# Shaping a minibinder against a SnoaL-like protein

A tryptophan on one of the target's helices marks this binding site, which also takes in small nonpolar residues and charged loops. The target is a bacterial SnoaL-like domain-containing protein, and the binder is a 91-residue minibinder.

Target sequence: MSDNDVRQFGIHVYDQWTAMWNGDLDLAEKIMAPEFVLRYAQAGTEAFDDVRTPQQLADIIAAWHRGRRGLRFVTEGSAVVDLALVDGTPTGLVARPYLATVPDEDGRPVARSGTDTLRITGGLISEVWSVSSGAAGRTFYR

Starting binder: GIKIKLLFLLLILYFKDKNGNLKLKYVMIEFRVDDGTAVIAVRKNDDVKVYLEDPDGRSVELKFKYDGEPDDFLDVVKEVVRKYLERRRRR

Here is the predicted structure of the unmutated complex.
């Protein structure tokens, strides 16, 4: 796997992470380590502190979509990919900005920007740092 | 009154009875007040935290106990927020 292939792997894993958050829940078992840690710094994410397994993550994402119809995530800007092959598998960090949108009660879109950093161990996501703008937050691109 | 727009309602159902079935664990509500105040309320079991951030970026955390129905939680949080904002306006 070349350096470019390793970079493209990182971009692809982040795209799968985004697709999972958009409801492709079968991806959880494919991209997440069997046990992992979520570190979410924004208010309201206390439930993520107890998530350790792909099924628990899939359940949280399903609940998130049940609570807010029309919730969508898209990536914004460039990915930062710091991966290397360790014993033949990509290991390191991938980070990228994202935009989250959800309609309010009147159907108007409410958006906020954030960034996730994914730790990749043996080709799988093993740890996530997430931060987004707060409840009164703004977007990166306005 | 306080007019609000509900932005997000999260119910995480983990019902775990004597047989290990999941039970309710978390409720989270996010909304905006018409004065621009943003509110996130989280209930874990009976413990509630309410995070408020006004448009000027000032923030406060309110805490209380609530053991009532999940369906009533939004109205309880609205009342707590209303009382807080009313007191703040009088200062």

Every structure and outcome here comes from computed models of the interface, with nothing measured. Each mutant is compared with the parent sequence, meaning the best design so far, and edits always refer to the binder.

## 1. Leu11→Ile and Met28→Val

What do two β-branched residues, Leu11→Ile on strand 2 and Met28→Val on strand 3, do?

Result: The mutant comes out ahead in the prediction and becomes the parent sequence. Position 11 loses a faint contact with target Ala63, while position 28 still grazes target Gly44. Binder Glu53 gains hydrogen bonds to the backbone of target Ala135 and Ala136, so the benefit may be indirect.

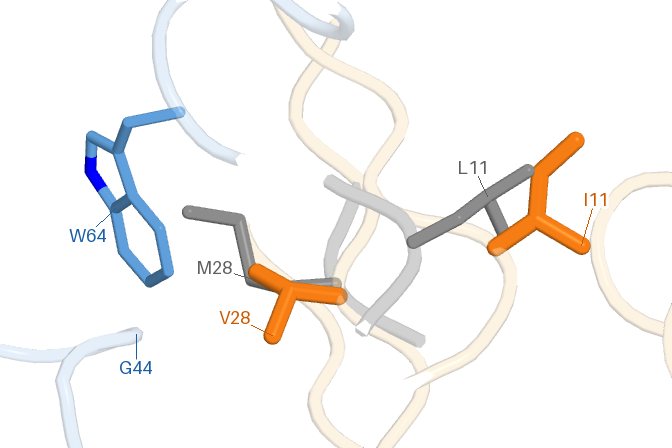
Leu11→Ile and Met28→Val, with old side chains gray, new ones orange, and target Gly44 and Trp64 blue. Throughout, dashed lines are the polar contacts of just the one model drawn; the text counts only contacts that most of the models share.

## 2. Leu13→Phe and Tyr26→Trp

How do the larger side chains of Leu13→Phe and Tyr26→Trp fare on the same strands?

Result: A predicted loss. Position 13 still meets target Ile60. Trp26 keeps target Ala47 and reaches Ile60, but gives up tyrosine's hydrogen bonds to target Asp50 and the Glu46 backbone, a plausible cost.

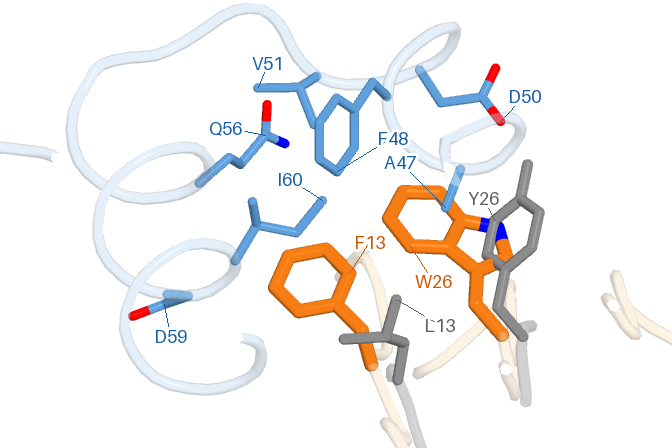
Leu13→Phe and Tyr26→Trp near target Ala47, Asp50 and Ile60.

## 3. Ile40→Val

Does removing one carbon on strand 4, with Ile40→Val, matter?

Result: The prediction is essentially unchanged, and Ile40 stays. Valine keeps target Ala43 but loses Ala135, suggesting that this particular contact is dispensable.

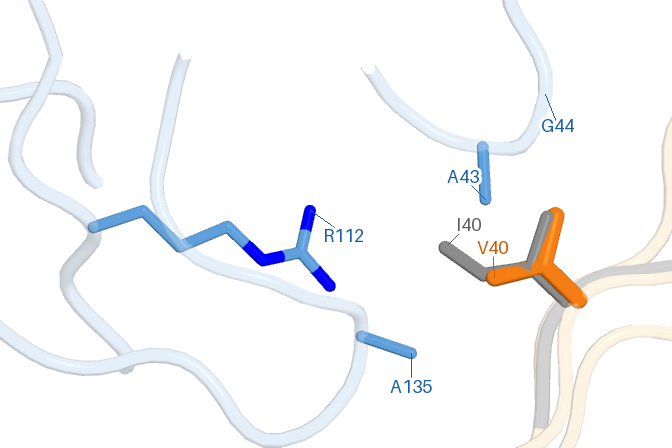
Ile40→Val beside target Ala43 and Ala135.

## 4. Glu30→Ala

What follows from Glu30→Ala on strand 3?

Result: The calculation strongly disfavors it. Glu30 forms salt bridges with target Arg68 and Arg112. Alanine can form neither, and the binder can no longer be placed reliably, so these charge pairs probably anchor it.

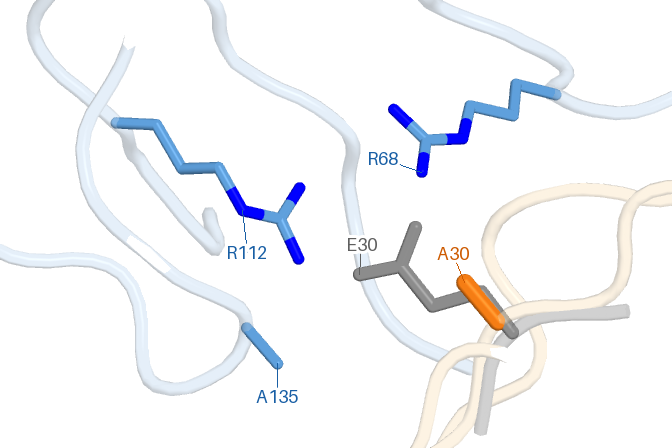
Glu30→Ala overlaid on the parent's pose, with target Arg68 and Arg112.

## 5. Lys25→His and Ala38→Leu

What about Lys25→His on strand 3 with Ala38→Leu on strand 4?

Result: A large predicted loss. In the parent sequence, Lys25 only brushes target Asp50, and Ala38 rests against target Ala135 and Ala136. The mutant has no dependable binding arrangement, so contacts cannot tell us which edit is responsible.

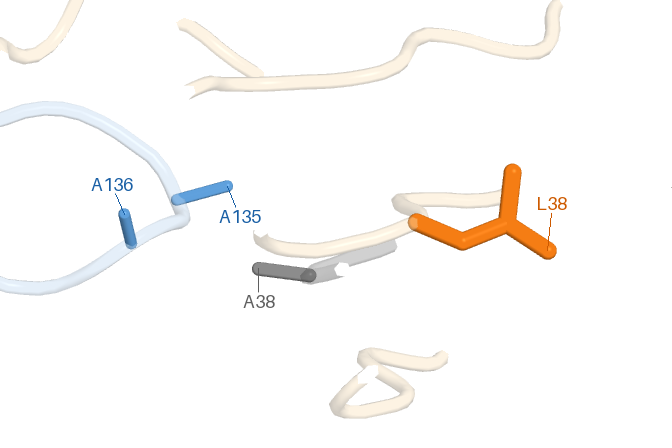
Ala38→Leu overlaid on the parent's pose, with target Ala135 and Ala136.

## 6. Ile4→Met and Glu30→Ser

How does Ile4→Met on strand 1 fare alongside Glu30→Ser?

Result: This mutant falls far behind in the prediction, and its placement is uncertain. Ile4 has no lasting target contact to lose. Serine is polar but short and uncharged, so the missing salt bridges are the likelier cause.

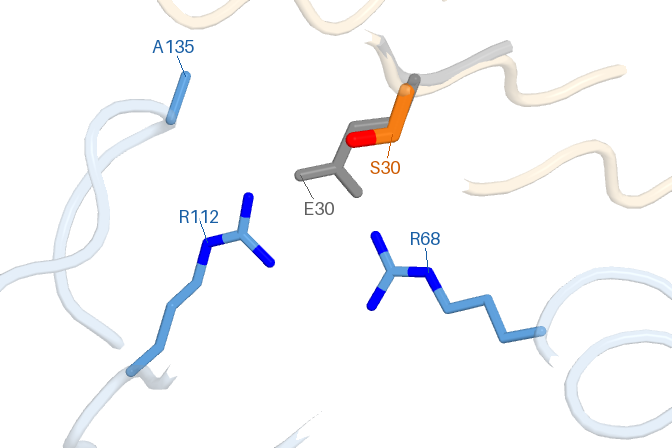
Glu30→Ser overlaid on the parent's pose, with target Arg68 and Arg112.

## 7. Glu30→Asn and Glu53→Tyr

What happens when Glu30→Asn and, on strand 5, Glu53→Tyr replace two acids?

Result: The pair is heavily disfavored by the calculation, which finds no trustworthy pose. Gone are the charge facing the target's arginines and the carboxylate bonded to its Ala135 and Ala136 backbone. The earlier Glu30 mutants suggest that the first loss could suffice.

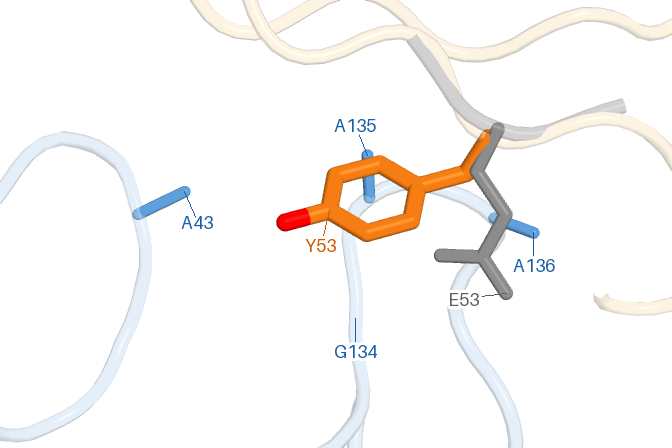
Glu53→Tyr overlaid on the parent's pose, with target Gly134, Ala135 and Ala136.

## 8. Leu13→Ile and Tyr14→Glu

Where do Leu13→Ile and Tyr14→Glu, neighbors on strand 2, lead?

Result: To a predicted gain, and both are carried forward. Leu13 meets only target Ile60, whereas Ile13 also reaches Ala47 and Trp64. Binder Ile11 gains target Ala63 and Trp64, and binder Phe15 gains target Val51, though binder Leu10 leaves that tryptophan. Isoleucine suits strands and may fit this nonpolar patch better. Position 14 makes no steady contact either way, but could contribute indirectly.

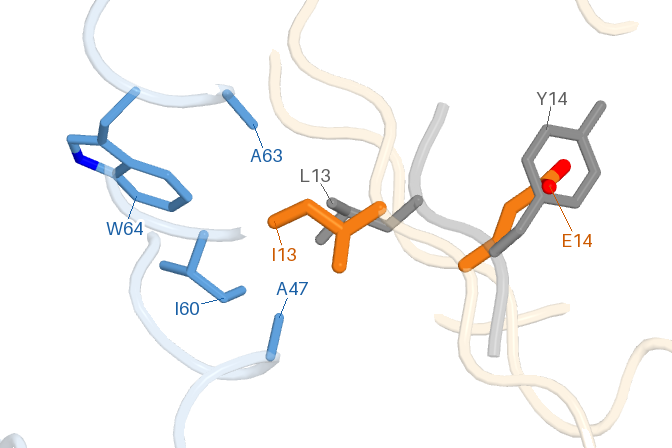
Leu13→Ile and Tyr14→Glu, with target Ala47, Ile60 and Trp64.

## 9. Phe15→Leu and Tyr51→Gln

What comes of replacing rings on strands 2 and 5, through Phe15→Leu and Tyr51→Gln?

Result: The predicted loss is large. Phe15 covers target Ala47, Asp50, Val51 and Gln56, while leucine retains only Asp50. Gln51 keeps target Ala43 but loses tyrosine's packing and hydrogen bond with Glu46. Reduced coverage at either position could explain the drop.

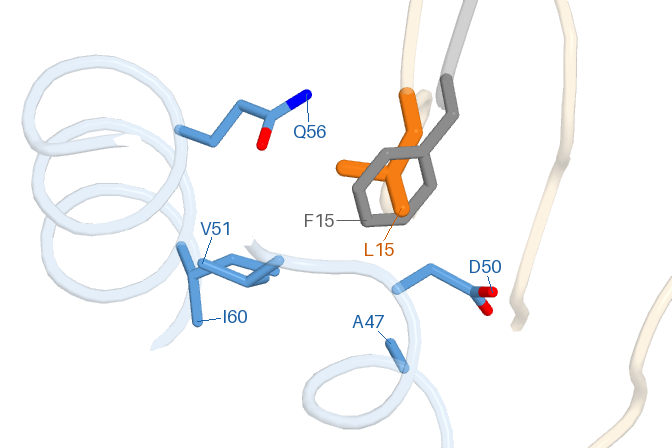
Phe15→Leu beside target Ala47, Asp50, Val51 and Gln56.

## 10. Leu7→Tyr and Ala38→Leu

How does the loop edit Leu7→Tyr combine with Ala38→Leu?

Result: They come out about level in the prediction, and neither is kept. Position 7 trades target Asp104 and Val110 for Glu105, and Leu38 touches target Ala135 but not Ala136. Since Leu38 is tolerated here, mutant 5 may reflect His25 or that particular combination.

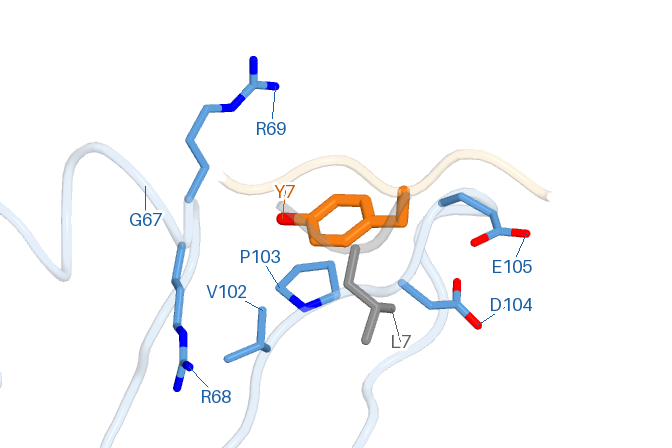
Leu7→Tyr near target Asp104 and Glu105, with the old binder overlaid on the new pose.

## 11. Ala38→Glu and Ser59→Glu

Do two added acids, Ala38→Glu and Ser59→Glu, change anything?

Result: The calculation shows no real preference, so the parent sequence stands. Glu38 keeps only target Ala135, as leucine does, and position 59 on strand 6 has no stable target contact before or after.

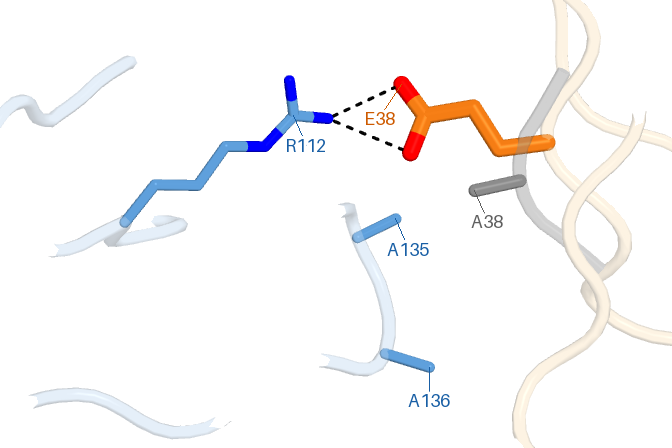
Ala38→Glu near target Arg112, Ala135 and Ala136.

## 12. Phe8→Gly

What does removing a loop side chain with Phe8→Gly do?

Result: The edit is favored by the calculation and joins the parent sequence. Phe8 lies against target Trp64 in the starting design but by now has no steady partner. Gly8 just skims target Gly67 and Arg68, while binder Lys5 gains salt bridges to target Asp104 and Asp106 and contact with Glu105. Glycine's backbone freedom may let the lysine reach this acidic stretch.

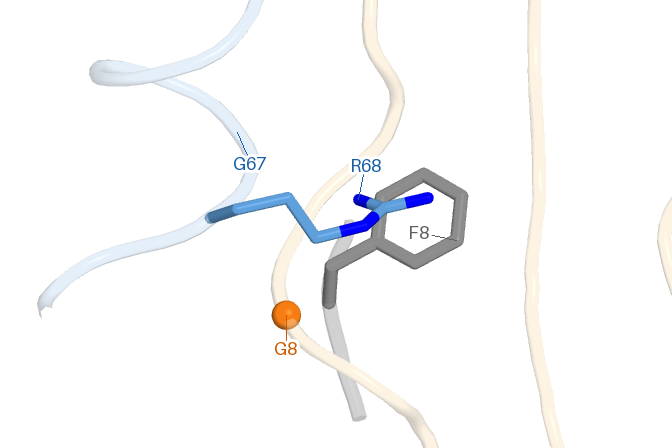
Phe8→Gly beside target Gly67 and Arg68.

## 13. Gly8→Tyr

And what of Gly8→Tyr at the same spot?

Result: It comes out behind in the prediction. Tyr8 hardly engages target Gly67, and although binder Leu9 gains contact with target Arg68, binder Lys5 loses all three acidic partners. This fits the idea that the loop benefits from flexibility.

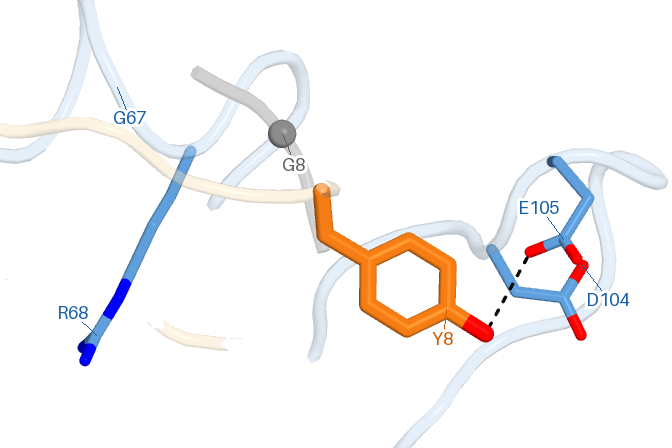
Gly8→Tyr with target Gly67, Arg68, Asp104 and Glu105.

## 14. Leu6→Ala and Ile13→Asn

How does the design respond to Leu6→Ala on strand 1 with Ile13→Asn?

Result: With a large predicted loss. The binder shifts, and position 13 leaves target Ala47, Ile60 and Trp64 for Trp129. Position 6 loses its light touch on target Glu105, and binder Lys5 loses its salt bridges. A polar amide probably suits the nonpolar patch poorly, though neither edit is tested alone.

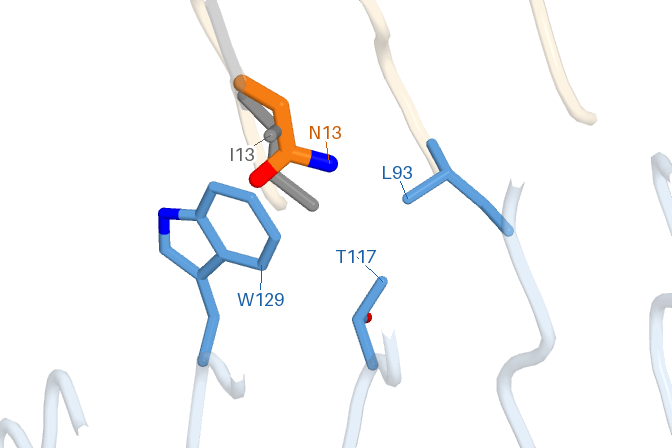
Ile13→Asn with target Leu93, Thr117 and Trp129, the old binder overlaid on the new pose.

## 15. Leu6→Arg and Tyr26→Val

What is the effect of Leu6→Arg with Tyr26→Val?

Result: The mutant lands far behind in the prediction. Arg6 settles against target Glu105, but binder Lys5 loses its bridge to target Asp104. Val26 keeps target Ala47 while losing Glu46 and the Asp50 hydrogen bond, and a new bridge from binder Lys44 to that aspartate apparently cannot compensate. As in mutant 2, tyrosine's loss is a plausible cause.

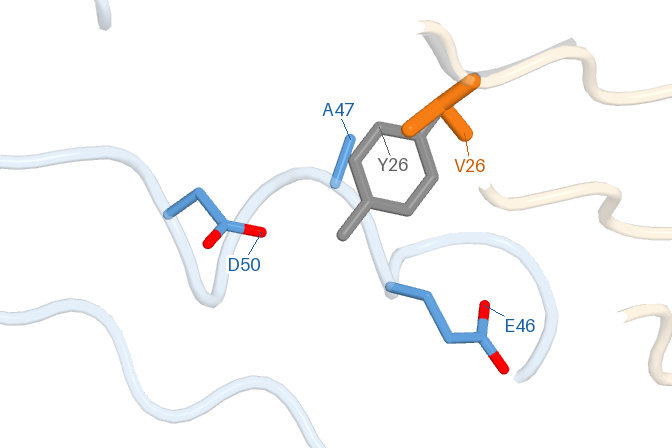
Tyr26→Val beside target Glu46, Ala47 and Asp50.

## 16. Leu6→His and Val28→Tyr

How do two new rings, Leu6→His and Val28→Tyr, fare?

Result: They are strongly disfavored by the calculation. His6, like leucine, only grazes target Glu105. Tyr28 presses more closely on target Gly44, Trp64 and Arg68 and hydrogen bonds to the arginine, yet binder Lys5 loses its acidic partners. The added bulk may disturb the fit elsewhere, but the two edits' effects cannot be separated.

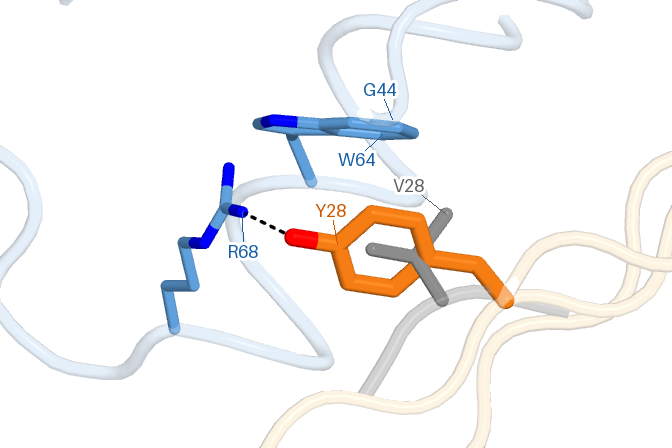
Val28→Tyr among target Gly44, Trp64 and Arg68.

## What this target wants

The best design is mutant 12, carrying Phe8→Gly, Leu11→Ile, Leu13→Ile, Tyr14→Glu and Met28→Val. It comes out far ahead of the start in the prediction, with a confidently modelled interface.

Final binder: GIKIKLLGLLIIIEFKDKNGNLKLKYVVIEFRVDDGTAVIAVRKNDDVKVYLEDPDGRSVELKFKYDGEPDDFLDVVKEVVRKYLERRRRR

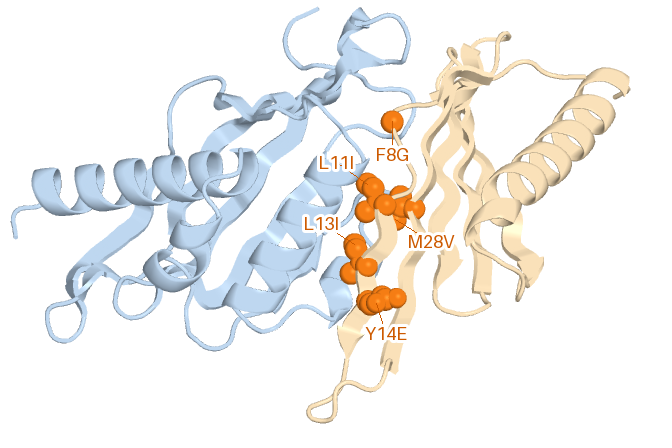
The final complex, with the target pale blue, the binder pale orange and the changed side chains as orange spheres.

The predictions favor a glutamate at binder position 30, bridging target Arg68 and Arg112. They favor nonpolar side chains at 11 and 13, here isoleucines, against the helix bearing target Trp64. Glycine at 8 is preferred to the aromatics tried, apparently helping binder Lys5 reach target Asp104 and Asp106. Binder Phe15, Tyr26 and Tyr51 supply rings and, for the tyrosines, hydrogen bonds around target Glu46 and Asp50, though their support comes from paired edits. Binder Glu53 holds the backbone of target Ala135 and Ala136, while positions 38 and 40 tolerate some change.

To stay with what the predictions favor, avoid neutralizing position 30 and be wary of a polar residue at 13, a bulky ring at 28, or replacing the aromatics at 15, 26 and 51.